Q: What surface of the target does this antibody Fv cover?

A: The target is an RNA polymerase sigma-70 region 4 domain-containing protein from Bacteroidota. The Fv lies across several helices and two connecting loops, a surface that mixes charged side chains with hydrophobic patches.

Q: Here is the target sequence: MVDSGSDSNPDRELTADSLKKEITAVLRVLSFREAEIISAYFGLNGVPQMNLDEIAENYDLTRERVRQIKERAIRRLRRASTSKLLKSYL

And here is the starting design: VH: QVQLVQSGAEVKKPGSSVKVSCKASGGSISYGGLHWVRQAPGQGLEWMGIIYPASGVAYYNQRFKGRVTITADESTSTAYMELSSLRSEDTAVYYCARPSFGPKNLGELNVWGQGTLVTVSS VL: DIVMTQTPLSLSVTPGQPASISCRSSQSVVDDYGDTYLHWYLQKPGQSPQLLIYEVSNRFSGVPDRFSGSGSGTDFTLKISRVEAEDVGVYYCMQSLHLLFTFGQGTKLEIK

Predicted complex (target, then binder):
Amino acid sequence: MVDSGSDSNPDRELTADSLKKEITAVLRVLSFREAEIISAYFGLNGVPQMNLDEIAENYDLTRERVRQIKERAIRRLRRASTSKLLKSYL
Amino acid sequence: QVQLVQSGAEVKKPGSSVKVSCKASGGSISYGGLHWVRQAPGQGLEWMGIIYPASGVAYYNQRFKGRVTITADESTSTAYMELSSLRSEDTAVYYCARPSFGPKNLGELNVWGQGTLVTVSS
Amino acid sequence: DIVMTQTPLSLSVTPGQPASISCRSSQSVVDDYGDTYLHWYLQKPGQSPQLLIYEVSNRFSGVPDRFSGSGSGTDFTLKISRVEAEDVGVYYCMQSLHLLFTFGQGTKLEIK
């Protein structure tokens, strides 16, 4: 029986601001387009948070291409991050 | 269209610091990143770093680590580059640059300031 | 770091004749999705750099059609089919695949 008790620690908080700072710190491992799309997806660096359709329209890409870029970028961020908390969140 | 207007030329002594400003006209600097690029006389272009003004996070070319600080003030739509411990080889024109706002091709720098000549001489 | 190497570093051309500038990157500037982050700039005397070509071959707004770009992977070329006096300046390639954008050394184009 797998215990999920680690999720119940009340002192470990993932705030939107904390997550945004961790993502911003590792953005350099992404291609520039991936970084900009992730910034839009999470609403970072002054970019309004957007859904996949909005990102696709603004970047002249298909929704499917945006989804692929987002998923691959998130995997790269998980691999590059030294934070166990960020890795579990993504 | 957004225009980037930089502060005027400066003459500095070795060992001092310079702070160059870059003000956005006709828009905000808050969206996306703003870059700094320098060019020594008769030389090529050298990328110095980027700031994301909304978060205050900056990334630097490691060649300048410890000597360059890039900041931004969203309320005045102005970015700043400060270079400390100046040497004669820091004599250069310093440019701010960014992609246009809007979709597509965010990696090409197509909006440039007019440049700021910083002369370091004793 | 991705090093961008331009050849030639200086080019002297008779008006009306073609010019060709090569740019080579030390590693691929193509992302996993097939997009290529290679751009060309012109810096005319006394001016800020200006974007000419983005993503290998796309002319930026207002750039005359005598300018064209081509290439793939690590090898890229900017061509000017008929050089005019206003084309004088220094041409730079630049990669923006990753932060730490890097420029080629520049190619100075002069008129004979």

How should I read the results?

A: All structures and binding effects here are computed predictions, not experimental measurements. Numbering runs sequentially along each chain. Each candidate is built on and compared with the template, meaning the best design so far.

Q: What does heavy L106T + light S96G do?

A: It is predicted to be neutral, so the template stays. Heavy Leu106 only grazes target Phe32 and Tyr59, while threonine rests against target Arg33. Light position 96 skims target Phe32 either way, and light Leu97 gains contact with target Ser31. These additions bring no clear advantage.

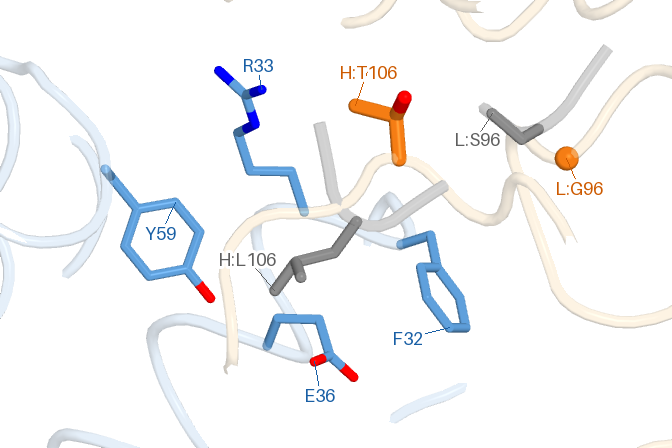
Heavy L106T + light S96G near target Phe32, Arg33, Glu36 and Tyr59, with old side chains gray, new ones orange and target residues blue. Dashes in these pictures mark polar contacts in a single prediction; the description keeps to bonds found in a majority of the models.

Q: And light D35T?

A: This swap is expected to enhance affinity and joins the template. The aspartate's salt bridges to target Arg33 and Arg65 give way to a threonine hydrogen bond with Arg33. Elsewhere, light Asp31 hydrogen-bonds to target Ser31, and heavy Asn105 meets target Phe32 and bonds to target Glu36. An uncharged residue may let the surrounding loops settle better, outweighing the lost charge pairs.

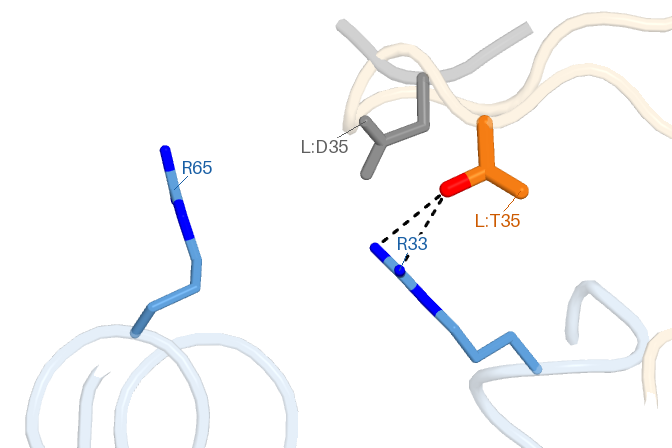
Light D35T with target Arg33 and Arg65.

Q: How does light Y37L + L97V fare?

A: It comes out far behind in the prediction. Light Tyr37 lies against target Ser31, Phe32 and Arg33, hydrogen-bonding to Ser31 and the Arg33 backbone, while light Leu97 pairs backbone to backbone with target Phe32. The candidate cannot be placed reliably. Losing the tyrosine's ring and hydroxyl is a plausible cause, but either swap could contribute.

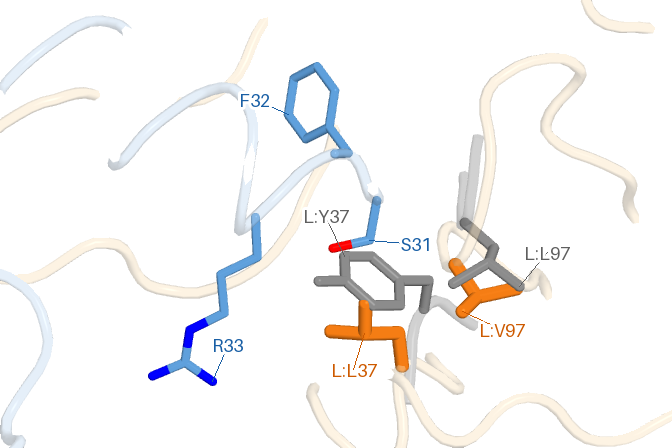
Light Y37L + L97V beside target Ser31, Phe32 and Arg33.

Q: What about light Y37Q alone?

A: That is predicted to be strongly deleterious, and no dependable binding geometry emerges. Glutamine can form hydrogen bonds but lacks a broad aromatic face, which suggests that polarity alone cannot replace tyrosine in this template.

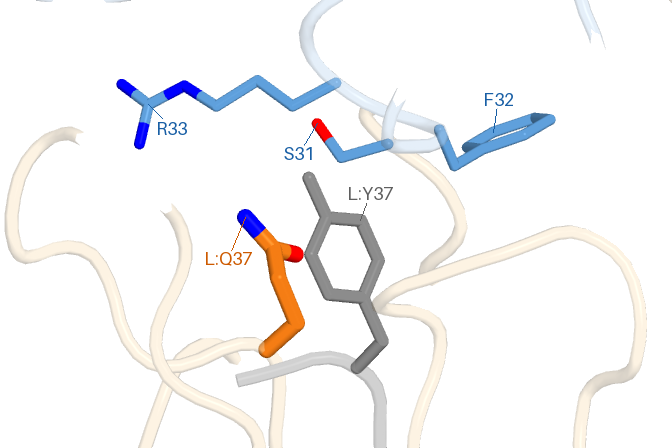
Light Y37Q with target Ser31, Phe32 and Arg33.

Q: What happens with heavy Y59I + light D31G?

A: The pair is expected to reduce affinity sharply. Heavy Tyr59 hydrogen-bonds to the backbone of target Thr24 and Ala25 and leans on target Ala25 and Arg28. Light Asp31 bonds to target Ser31. Neither new side chain can form such bonds, but the candidate's placement is uncertain and the two effects cannot be separated.

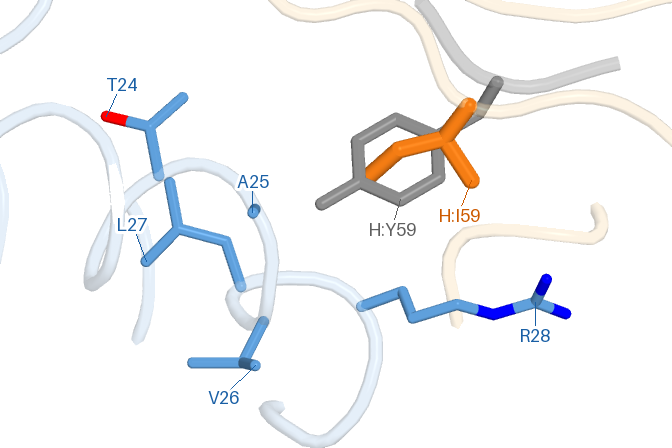
Heavy Y59I beside target Thr24 through Arg28.

Q: And light Y37K?

A: It falls far behind in the prediction, with no trustworthy bound arrangement. Lysine gives up the ring that covers target Ser31 through Arg33, and its positive charge may be unwelcome beside that arginine.

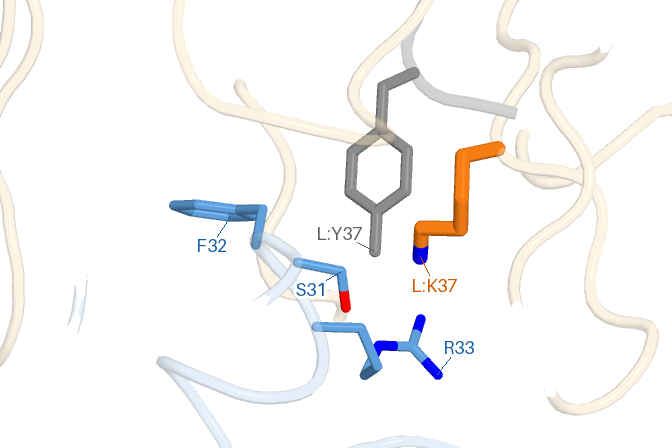
Light Y37K near target Ser31, Phe32 and Arg33.

Q: How does heavy S55K compare?

A: It is predicted to be deleterious. The serine sits against target Thr24 and hydrogen-bonds to target Asn45, whereas lysine finds no lasting partner. The Fv shifts, gaining contacts such as a bond from heavy Tyr52 to target Glu36 but losing others, including the backbone bond between heavy Gly32 and target Asn45. A long, charged side chain seems to fit poorly here.

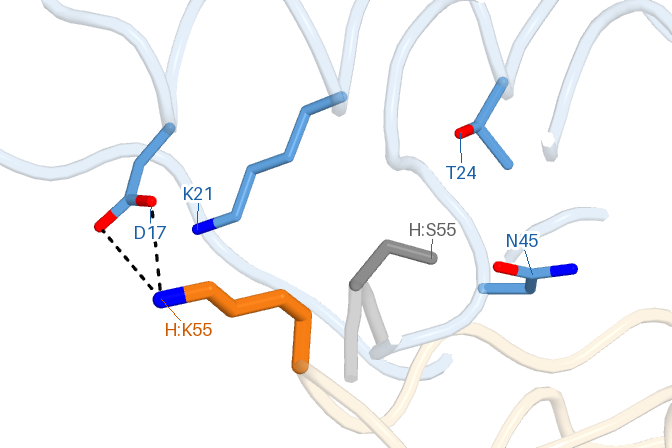
Heavy S55K with target Asp17, Lys21, Thr24 and Asn45.

Q: What of heavy S55A + light Y33F?

A: This candidate comes out level in the prediction and is not kept. Alanine still touches target Thr24 but cannot bond to target Asn45. Without its hydroxyl, light residue 33 loses target Glu34, retains target Ile69 and Arg72, and adds target Arg65 and Gln68. Both hydroxyls may be dispensable, although a gain from one swap could mask a loss from the other.

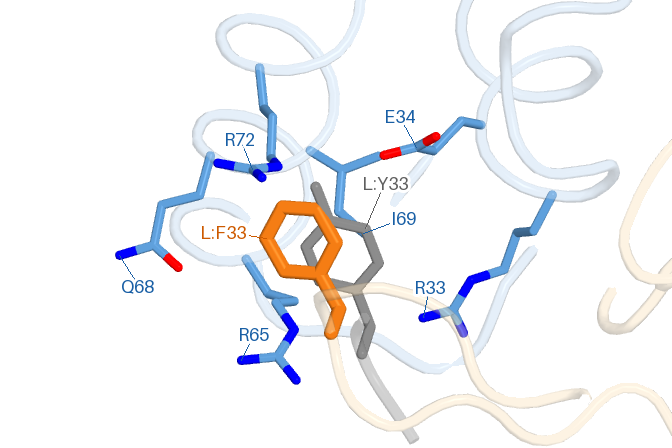
Light Y33F among target Glu34, Arg65, Gln68, Ile69 and Arg72.

Q: What does heavy G107K do?

A: It is expected to reduce affinity. The glycine, in CDR-H3, brushes target Phe32, while lysine makes no stable contact. Light Glu55 gains a salt bridge to target Arg33, but heavy Asn105 loses target Phe32 and Glu36, and heavy Leu106 loses target Arg33. Added bulk or charge probably disturbs the loop.

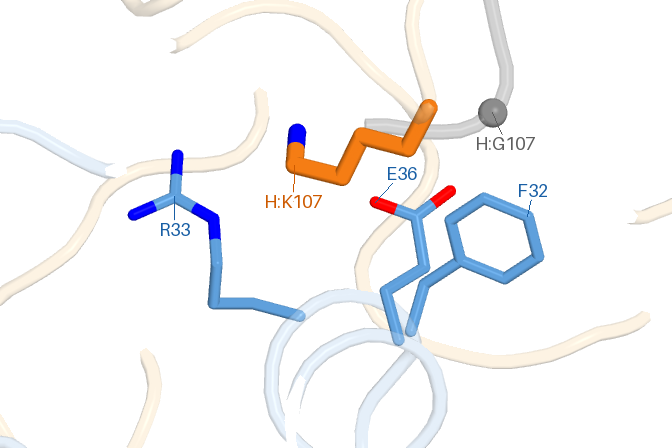
Heavy G107K near target Phe32, Arg33 and Glu36.

Q: And heavy P99L?

A: This one comes out ahead in the prediction and becomes the template. Proline has no persistent target contact and leucine only just reaches target Phe32, so the benefit looks indirect. Heavy Ser100 now hydrogen-bonds to target Glu36, heavy Lys104 meets target Asn58, and light Glu55 forms a salt bridge with target Arg33, though heavy Asn105 and Tyr31 lose contacts. Removing proline's backbone constraint may let CDR-H3 rearrange.

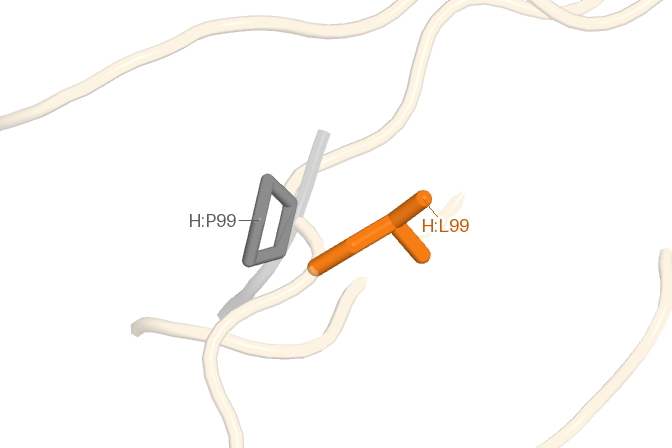
Heavy P99L, with no target residue near enough to be drawn.

Q: How does light L97K fare?

A: It is predicted to be highly deleterious. The backbone bond to target Phe32 survives, but heavy Ser100 loses target Glu36, heavy Lys104 loses target Asn58, and light Tyr37 loses its bond to target Ser31. A residue that binds through its backbone may still need its side chain to support nearby loops.

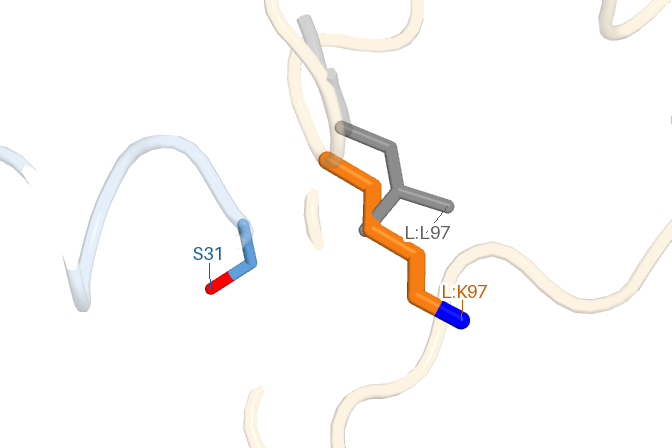
Light L97K beside target Ser31.

Q: What about heavy S55D?

A: The swap is expected to reduce affinity greatly. No reliable placement shows what replaces the serine's contacts with target Thr24 and Asn45. Taken with lysine and alanine, aspartate suggests that this position prefers something small and uncharged.

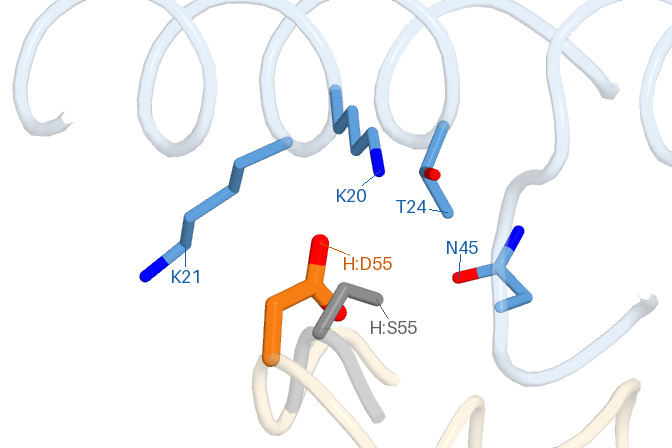
Heavy S55D laid onto the earlier design's pose, with target Lys20, Lys21, Thr24 and Asn45.

Q: And heavy P103G + light S96A?

A: Together they are predicted to be beneficial, and both enter the template. Heavy Pro103 rests on target Tyr59, whereas glycine only skirts target Asn58 and Tyr59, but neighboring heavy Lys104 gains a backbone hydrogen bond to that asparagine. Light position 96 stays at the fringe of target Phe32. Glycine's flexibility could permit the new bond, though neither swap is tested alone.

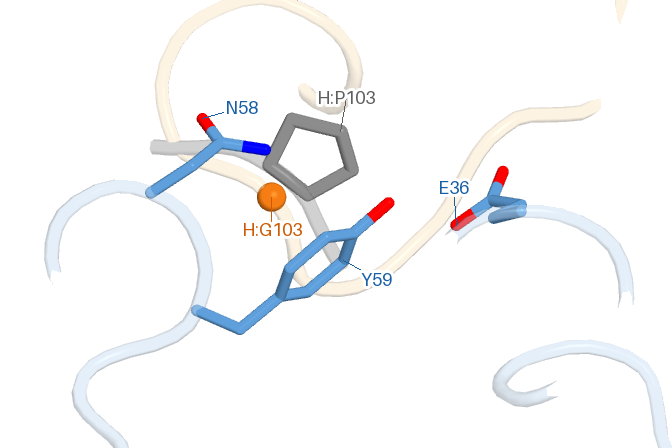
Heavy P103G with target Glu36, Asn58 and Tyr59.

Q: What happens with light Y37T?

A: Predicted affinity is about unchanged, and the template keeps tyrosine. Threonine gives up the contacts with target Ser31, Phe32 and Arg33. Among other shifts, heavy His35 meets target Phe32 as heavy Phe101 leaves it, and light Tyr33 reaches target Arg65. The ring therefore seems dispensable in this setting. Threonine may fit where longer replacements do not, or the remodelled CDR-H3 may make this template more tolerant.

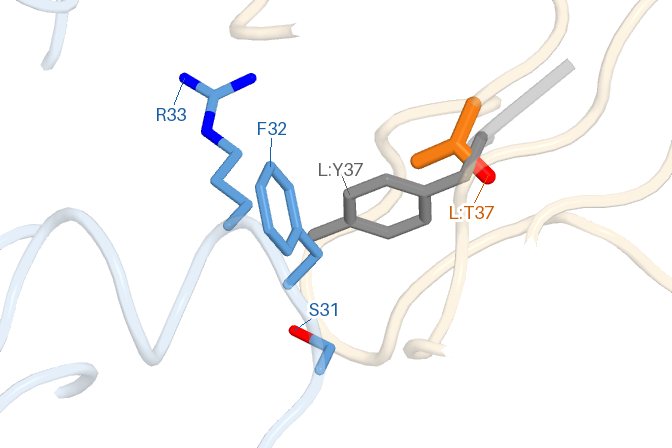
Light Y37T beside target Ser31, Phe32 and Arg33.

Q: How does heavy Y31R + Y59F compare?

A: The combination is predicted to be neutral and is not carried forward. Arginine covers target Val47 and Pro48 as heavy Tyr31 does. Phenylalanine loses heavy Tyr59's hydrogen bonds to the target backbone yet stays against target Ala25 and Arg28, hinting that the ring matters more than the hydroxyl.

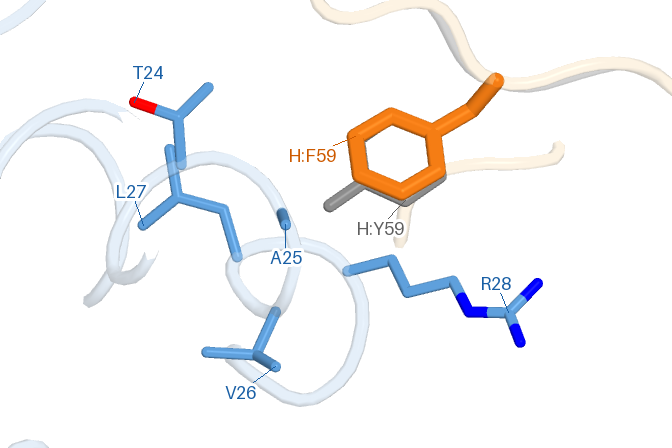
Heavy Y59F alongside target Thr24 through Arg28.

Q: What does heavy S30H do?

A: It comes out behind in the prediction. Serine hardly reaches target Asn45 and Gly46, while histidine settles against Gly46, as does heavy Tyr31. These added contacts do not explain the decline.

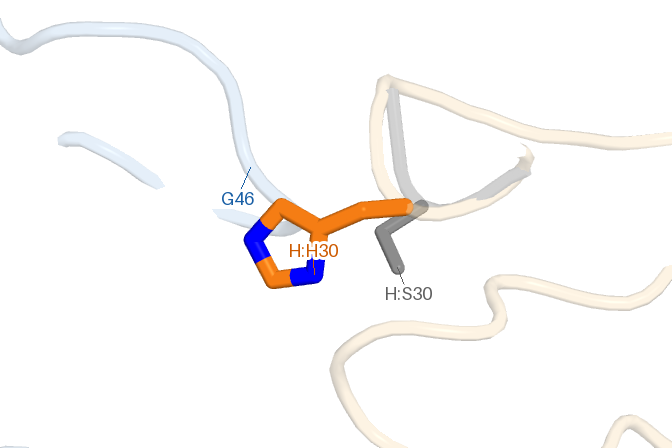
Heavy S30H with target Gly46.

Q: And light D32A?

A: It is expected to reduce affinity. Aspartate and alanine both make only marginal contact with target Arg72, so direct contacts offer no explanation. Longer-range charge attraction or loop shape might be involved.

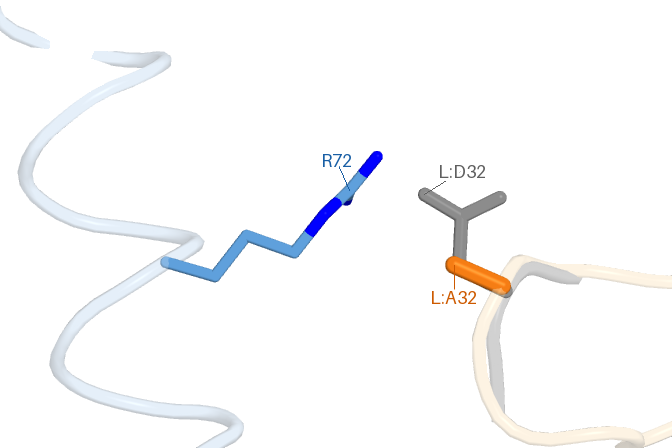
Light D32A near target Arg72.

Q: Which design is best overall?

A: The one carrying heavy P99L + P103G and light D35T + S96A. It comes out far ahead of the start in the prediction, with moderate confidence in its modelled interface.

Its sequence is: VH: QVQLVQSGAEVKKPGSSVKVSCKASGGSISYGGLHWVRQAPGQGLEWMGIIYPASGVAYYNQRFKGRVTITADESTSTAYMELSSLRSEDTAVYYCARLSFGGKNLGELNVWGQGTLVTVSS VL: DIVMTQTPLSLSVTPGQPASISCRSSQSVVDDYGTTYLHWYLQKPGQSPQLLIYEVSNRFSGVPDRFSGSGSGTDFTLKISRVEAEDVGVYYCMQALHLLFTFGQGTKLEIK

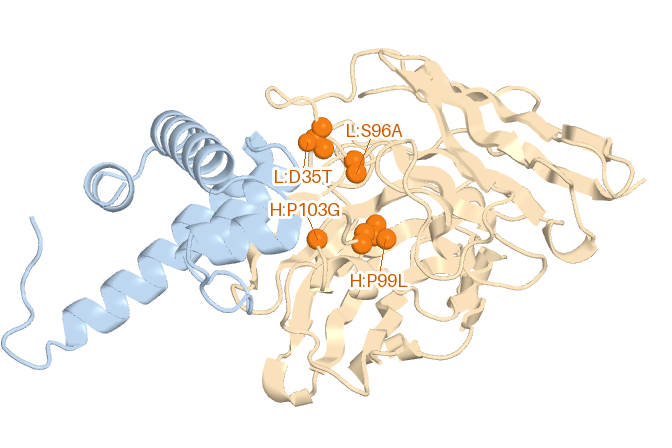
The whole final complex, with the target pale blue, the binder pale orange and side chains that differ from the start as orange spheres.

Q: So what does this target want from a binder?

A: The predictions favor enclosing target Ser31, Phe32 and Arg33. Heavy Phe101 and light Phe101 supply aromatic packing around the phenylalanine, and light Leu97 bonds to its backbone. Acidic light Asp31 and Glu55 engage the serine and arginine respectively. Light Tyr37 spans all three, although threonine is tolerated in the final template.

Around target Thr24 and Asn45, they favor heavy Tyr52 packing, a backbone bond from heavy Gly32, a small uncharged residue at heavy 55 and probably an aromatic ring at heavy 59. Another ring at light 33 covers target Ile69 and Arg72. Threonine at light 35, leucine at heavy 99, and glycine at heavy 103 paired with alanine at light 96 seem to help indirectly, with heavy Ser100 reaching target Glu36 and heavy Lys104 reaching target Glu57 and Asn58.

The predictions disfavor either charge at heavy 55, lysine at heavy 107 or light 97, histidine at heavy 30, alanine at light 32 and, at least in the earlier template, glutamine or lysine at light 37.